Side-chain changes in a minibinder designed against a NUDIX hydrolase

The starting design was a 93-residue minibinder set against the strands of a NUDIX family hydrolase from Lachnospiraceae. All structures and binding outcomes described here were computed, and none was measured in the laboratory.

Target sequence: MLIAERIRGRRKTMSEQIKRVNRELKFKGTIIDFYQDTMEINGDHTVVWDFIKHKGAAAVVPVTEDGKILMVRQYRNALERYTLEIPAGALDEEGEPGFKCAARELEEETGYKSEELEWLITLRTTVAFCNEKIEVYVAKNLIPSNSI

Starting binder: EKEVVVVNPDDLDDIEDDAILFHAETDDIKDDIVARLRRIFPGADIEVEDNEDFFLIAANLKSGRLVLLFVRDPDDDGGSPSAYLKIIPVDNQ

Predicted complex (target, then binder):
Amino acid sequence: MLIAERIRGRRKTMSEQIKRVNRELKFKGTIIDFYQDTMEINGDHTVVWDFIKHKGAAAVVPVTEDGKILMVRQYRNALERYTLEIPAGALDEEGEPGFKCAARELEEETGYKSEELEWLITLRTTVAFCNEKIEVYVAKNLIPSNSI
Amino acid sequence: EKEVVVVNPDDLDDIEDDAILFHAETDDIKDDIVARLRRIFPGADIEVEDNEDFFLIAANLKSGRLVLLFVRDPDDDGGSPSAYLKIIPVDNQ
Repeated sequence: MLIAERIRGRRKTMSEQIKRVNRELKFKGTIIDFYQDTMEINGDHTVVWDFIKHKGAAAVVPVTEDGKILMVRQYRNALERYTLEIPAGALDEEGEPGFKCAARELEEETGYKSEELEWLITLRTTVAFCNEKIEVYVAKNLIPSNSI
Repeated sequence: EKEVVVVNPDDLDDIEDDAILFHAETDDIKDDIVARLRRIFPGADIEVEDNEDFFLIAANLKSGRLVLLFVRDPDDDGGSPSAYLKIIPVDNQ
């Protein structure tokens, strides 16, 4: 009696054993690749999960000398409206250093650059089906870019 | 081409609050984040509130606050907490 309940309780507390046995590209988009993964659950059965592959991104909080934040107004098609956001953008290629991406996106989106980018936090934003990783930096001592 | 906006704290009152929900790394990054903010903004007042439901880190800047709010998921002991990155205006002056 007690042994049988311990065995059942032990099975109830065991984590699922999940193994990807296949990953198939279904569509190659402009900024994402859509896959379907065949997952084996507990050596028992298989299911298909959607997976979106993303190269990663960097974002920057640009702080002025008087403590204000530069942000950009950006149309977000997923929300069908404009938002006010910190500057951000995708890596140019997988493996690009995040500080390099952050510096580039700051200059491109705001016309400012900074010699003082400091890493703040790394976030994973959409873990249910996407491997997006965003490195967030703080930029101080903003300098207008001479590129225009 | 994107419009650049210098955020004045008063302008944030008219913007619909779209919290960007992030899954941060593990809970142990709180002390590292606080240390980084103290280095980035030396002399800034850093507020930390930590309880079983969330932890909050706020750096008080001259004209506003940079706020990180991490909401704990009590049912997920192996996952990262949800995170919100927000700018909150200073309420005076």

The binder's first strand and the loop before it paired with the target, with Glu3, Val5 and Val7 making backbone hydrogen bonds to target Arg73, Met71 and Ile69. Its second helix lay against target Glu118 to Leu120, and its second strand touched target Leu123. Each variant was made from, and compared with, the best design so far, called the template. Changes always refer to binder residues.

Arg36→His altered a residue of the second helix that packed against target Trp119 and Leu120 and hydrogen-bonded to the Leu120 backbone. The change was predicted to hurt binding. The variant could not be placed on the target with confidence, perhaps because histidine is too short to reproduce arginine's contacts.

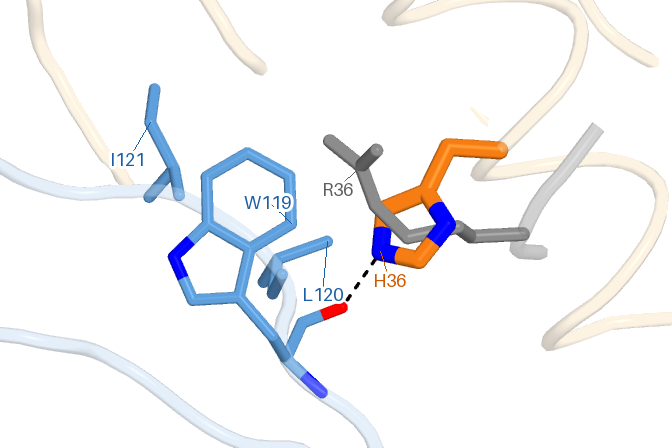
Arg36→His beside target Trp119, Leu120 and Ile121, with the old side chain gray, the new one orange and the target blue. These views use one predicted model apiece and draw its polar contacts as dashes; the discussion ignores those that don't recur across predictions.

Glu16→Tyr/Phe41→Val changed two loop residues. Glu16 had no stable target contact, while Phe41 rested on target Val63 and Val138. Set against the template, the variant was predicted to bind more weakly. No reliable pose emerged. Removing a large ring from a hydrophobic patch is a plausible cause, although the changes were not separated.

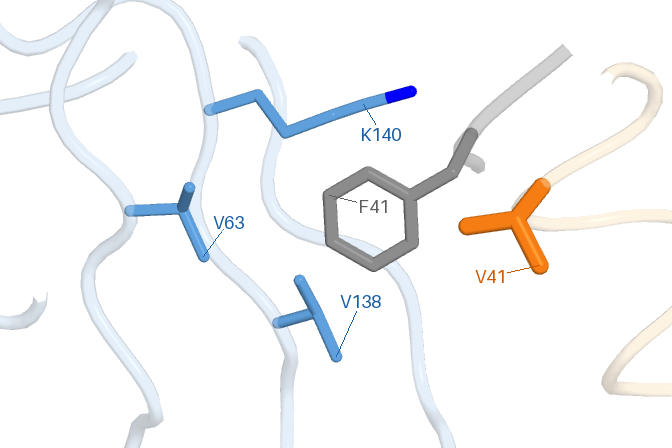
Phe41→Val with target Val63, Val138 and Lys140.

Leu21→Val shortened a second-strand residue that made no lasting contact with the target. The variant was expected to bind about as well as the template. Valine made none either, which may explain the tolerance.

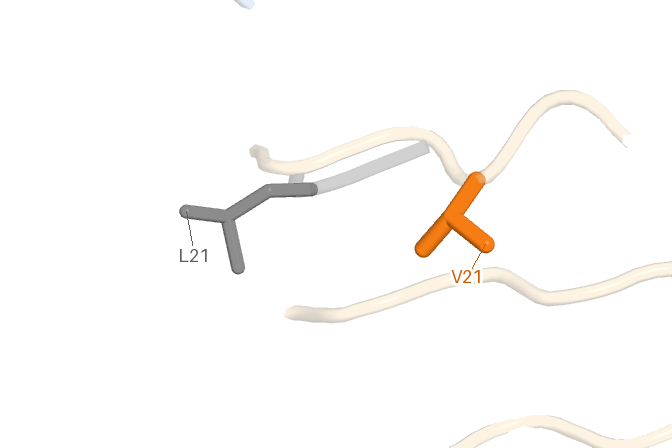
Leu21→Val, with no target residue near enough to draw.

Leu12→Glu put a charge in the first helix, where leucine had no steady hold on the target. Compared with the template, the variant showed essentially unchanged predicted affinity. Glutamate also stayed clear, and new contacts from binder Ile20 to target Met71 and Ile86 brought no evident benefit.

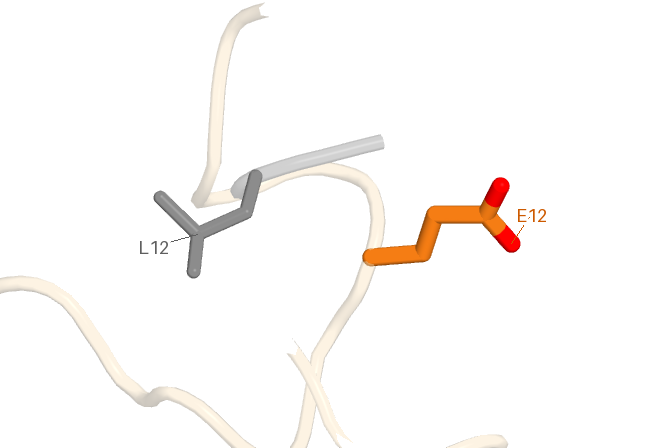
Leu12→Glu, with no target residue in drawing range.

Val6→Pro/Gly64→Val replaced a first-strand valine lying on target Lys68 and Leu70 and a loop glycine that grazed target Gly67. The computed effect on binding was favorable, and the variant became the template. Pro6 only brushed Lys68, but Val64 packed on target Ile69. Binder Val4, Phe22 and Leu61 gained contacts with target Leu70, Ile134 and Val63, respectively, while binder Ser63 lost a hydrogen bond. The added hydrophobic packing probably helped, though neither change can be credited alone.

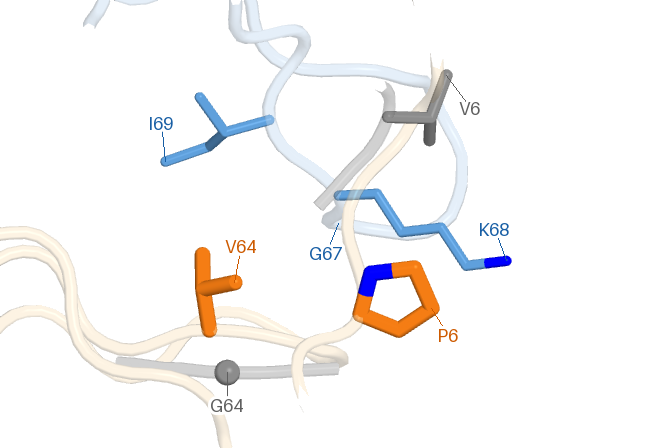
Val6→Pro/Gly64→Val with target Gly67, Lys68 and Ile69.

Asp18→Ser/Leu85→Arg replaced a loop aspartate, which formed a salt bridge with target Arg81 and touched Thr83, and a strand leucine that just reached target Val136. The pair was predicted to impair binding. Ser18 barely met target Met71, and Arg85 found no stable partner. Binder Asp17 took over the salt bridge, but binder Leu61, Leu66 and Leu68 each lost a contact, so disturbed packing may have mattered more than the lost charge.

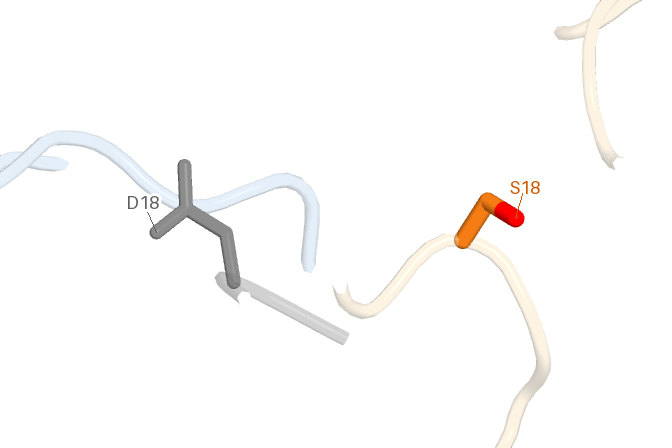
Asp18→Ser, with no target residue close enough to show.

Asp28→Asn neutralized a loop residue that packed on target Trp119 and hydrogen-bonded to the backbone of Thr122. This variant came out far weaker than the template in the prediction. Its position on the target was uncertain. Asparagine has nearly the same shape but is a poorer hydrogen-bond acceptor, which suggests that the carboxylate mattered.

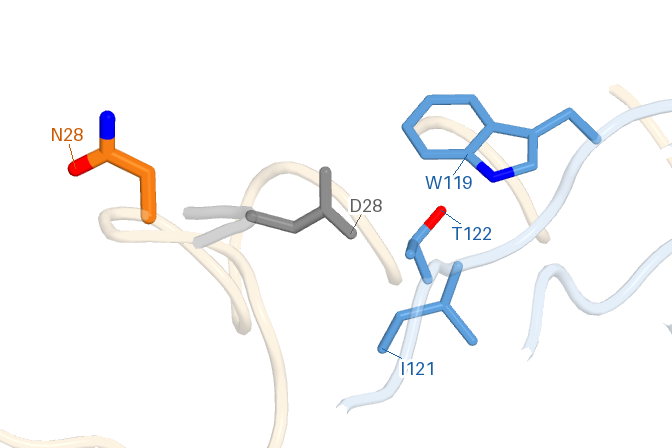
Asp28→Asn, laid onto the template's pose, with target Trp119, Ile121 and Thr122.

Ala24→Gly/Ala44→Lys changed a second-strand alanine that sat on target Leu123 and Thr125 and a loop alanine without steady contact. The variant was expected to bind far more tightly, and it became the template. Gly24 only skimmed target Leu123 to Thr125, and Lys44 made no stable contact. Binder Leu68 reached target Leu120 and binder Ser63 regained its hydrogen bond, while the Asp18 salt bridge and an Ile87 contact disappeared. Losing a methyl group may have let the strand settle, but the contacts do not explain so large a gain, and neither change was tested alone.

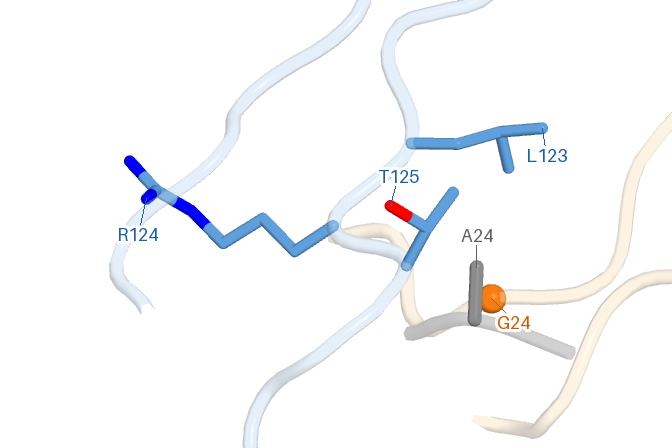
Ala24→Gly with target Leu123, Arg124 and Thr125.

Glu25→Leu altered the next strand residue, which paired backbone to backbone with target Arg124 and packed on Val127. Relative to the template, the variant showed a large loss of predicted affinity. Leucine kept neither contact, the binder shifted, and its Phe22 left target Ala59 and Ile86. The position appeared to help hold the strand in place.

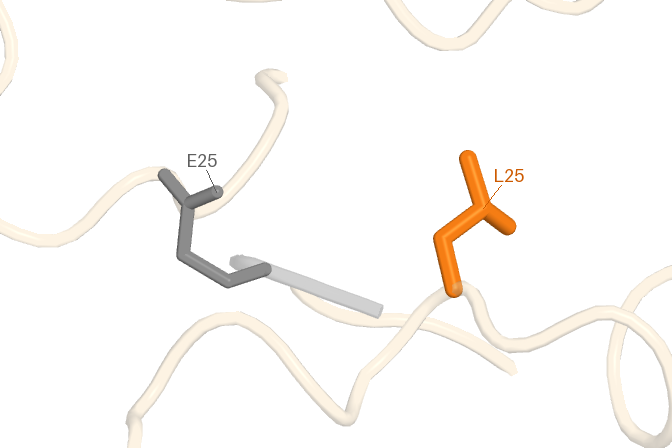
Glu25→Leu, with no target residue near enough to draw.

Leu12→Glu/Glu25→Leu combined two earlier changes. In this template Leu12 lightly touched target Leu84, and Glu25 still held Arg124 and Val127. The modelled effect on binding was unfavorable. Neither new residue made steady contact and the binder took a different pose, probably again through loss of the anchor at position 25.

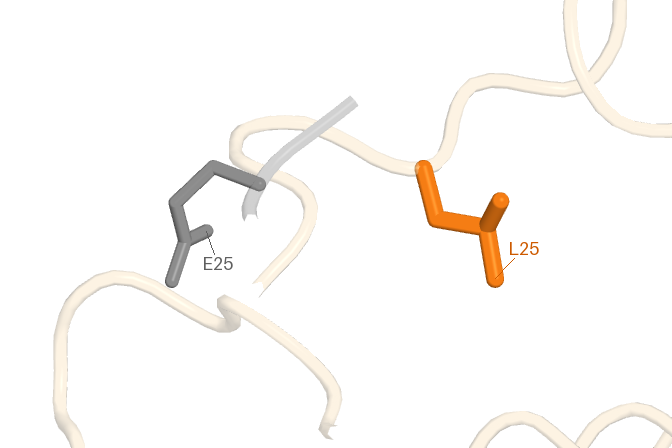
Glu25→Leu in the double variant, with no target residue in drawing range.

Glu25→Thr/Ile87→Leu changed the same glutamate along with a strand isoleucine that packed on target Ile69. Together they were predicted to weaken binding. Thr25 kept the backbone bond to Arg124 but lost Val127, while Leu87 touched both Ile69 and Met71. Backbone pairing alone may not suffice at position 25, although Leu87 could share responsibility.

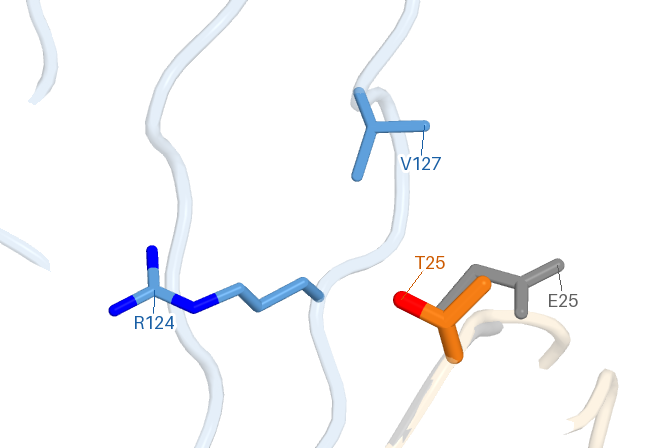
Glu25→Thr with target Arg124 and Val127.

Pro9→Ser replaced a first-helix proline that barely reached target Lys68. Against the template, the variant was predicted to bind more tightly, and it was carried forward. Serine had no stable contact itself, and binder Ser63 lost a backbone bond to target Gly67. However, binder Glu1 now packed on target Thr110, Lys2 formed a backbone bond with target Glu109, and Pro6 settled on Lys68. A more flexible backbone may have let the amino terminus seat better.

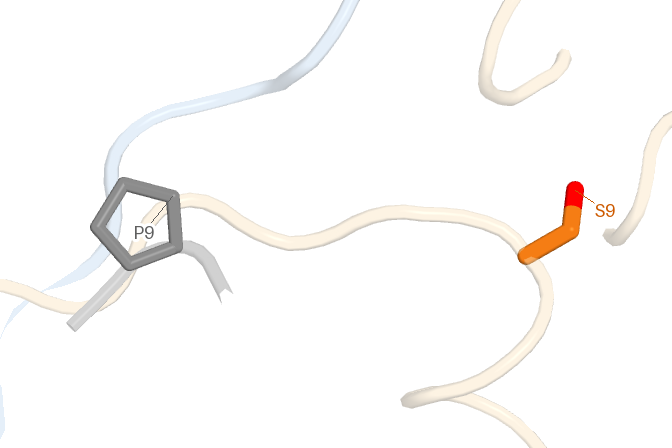
Pro9→Ser, with no target residue close enough to show.

Val7→Phe/Asp28→Asn enlarged the valine that paired with target Ile69 and packed on Met71, and neutralized the aspartate at target Trp119 and Thr122. The variant was expected to bind less tightly than the template. Phe7 kept valine's contacts and added target Leu84, but Asn28 lost its hold and the binder's first three residues each lost a contact. Given its result alone, Asn28 was the likelier cause.

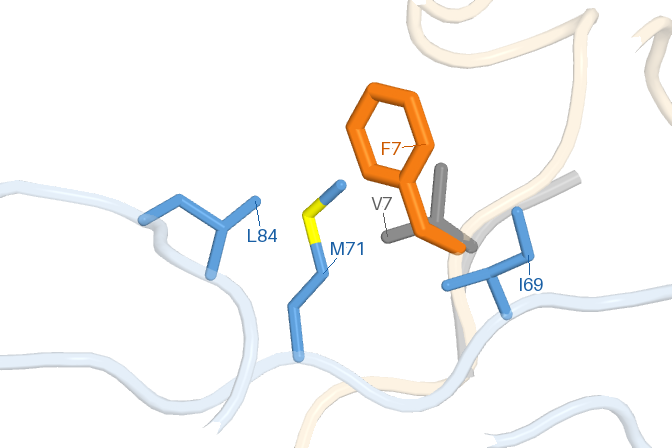
Val7→Phe with target Ile69, Met71 and Leu84.

Glu25→Leu was then made in the Ser9 template, where the glutamate still engaged target Arg124 and Val127. By comparison, the variant showed a steep drop in predicted affinity. Both contacts vanished, the pose shifted, and binder Glu1 and Lys2 lost contacts too, suggesting that the two ends of the interface depended on each other.

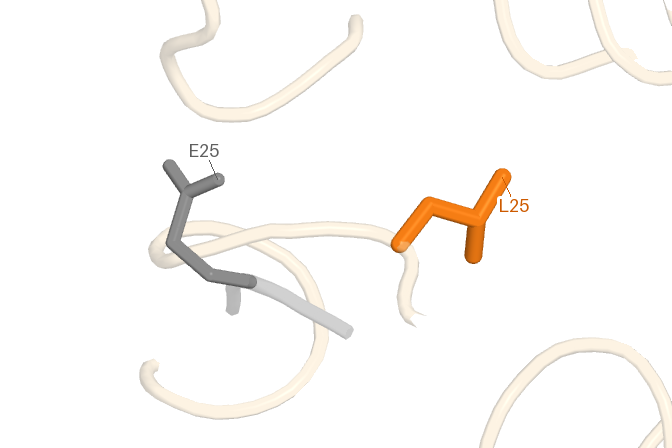
Glu25→Leu in the Ser9 background, with no target residue near enough to draw.

Val5→Ile/Leu21→Val changed a valine that paired with target Met71 and touched Leu84, and a leucine that now packed on target Met71 and Ile86. The computed effect on binding was unfavorable. Ile5 kept its contacts and added target Arg73, but Val21 fell short of the target and the amino terminus loosened. Shortening Leu21, tolerated earlier, may have become costly once it lay in the interface, although crowding by Ile5 is also possible.

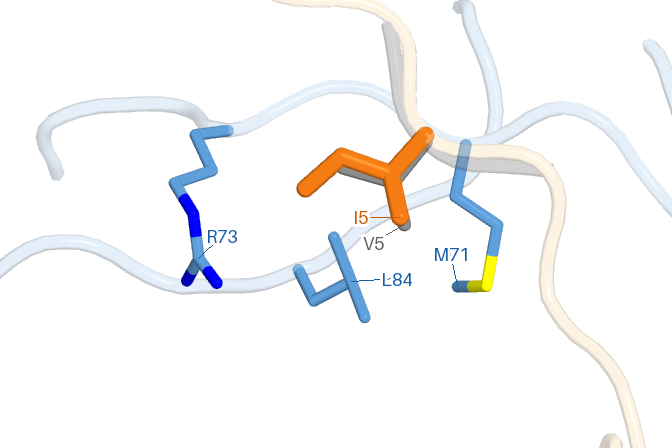
Val5→Ile with target Met71, Arg73 and Leu84.

Glu1→Tyr replaced the terminal residue, which rested on target Thr110. The change was predicted to leave binding about the same, so the template was kept. Tyrosine spread over target Glu109, Thr110 and Gly111, but extra contact at a presumably mobile chain end seemed to add little.

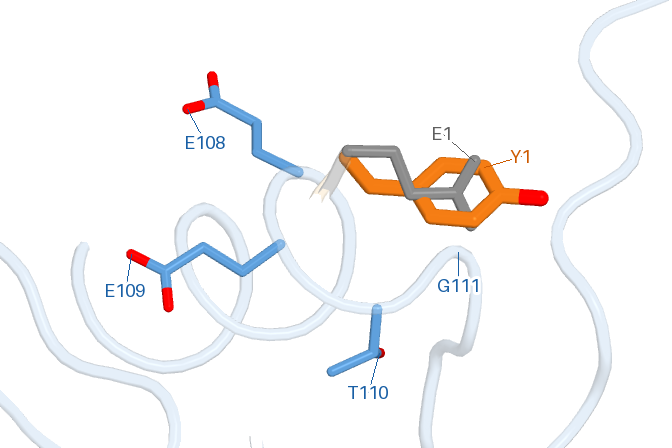
Glu1→Tyr with target Glu108, Glu109, Thr110 and Gly111.

The best design overall carried Val6→Pro/Pro9→Ser/Ala24→Gly/Ala44→Lys/Gly64→Val. It was predicted to bind far better than the starting design, through a confidently modelled interface.

Final binder: EKEVVPVNSDDLDDIEDDAILFHGETDDIKDDIVARLRRIFPGKDIEVEDNEDFFLIAANLKSVRLVLLFVRDPDDDGGSPSAYLKIIPVDNQ

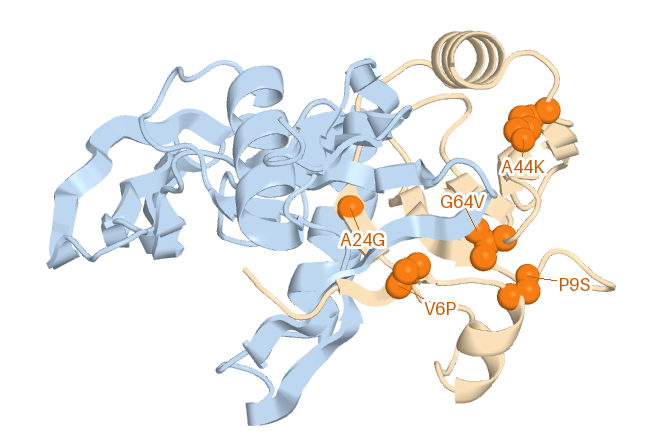
The final complex, with the target pale blue, the binder pale orange and side chains that differ from the start as orange spheres.

For this target, the predictions favor backbone pairing at two places: binder residues 3, 5 and 7 along target Ile69 to Arg73, and residue 25 against target Arg124. They favor glutamate at 25, reaching target Val127, aspartate at 28 for the target Thr122 backbone, and arginine at 36 across target Trp119 and Leu120. The best model covered the target's nonpolar surface with Leu21, Phe22, Phe41 and Val64. It also benefited from serine in place of proline at 9, while Gly24 and Val64 were supported only together with their partner changes. The predictions argue against Leu25, Asn28 and His36 and, less certainly, against Thr25 or shrinking Phe41 or an engaged Leu21. Added bulk at positions 1, 5 and 7 made new contacts, but none of those variants improved predicted binding.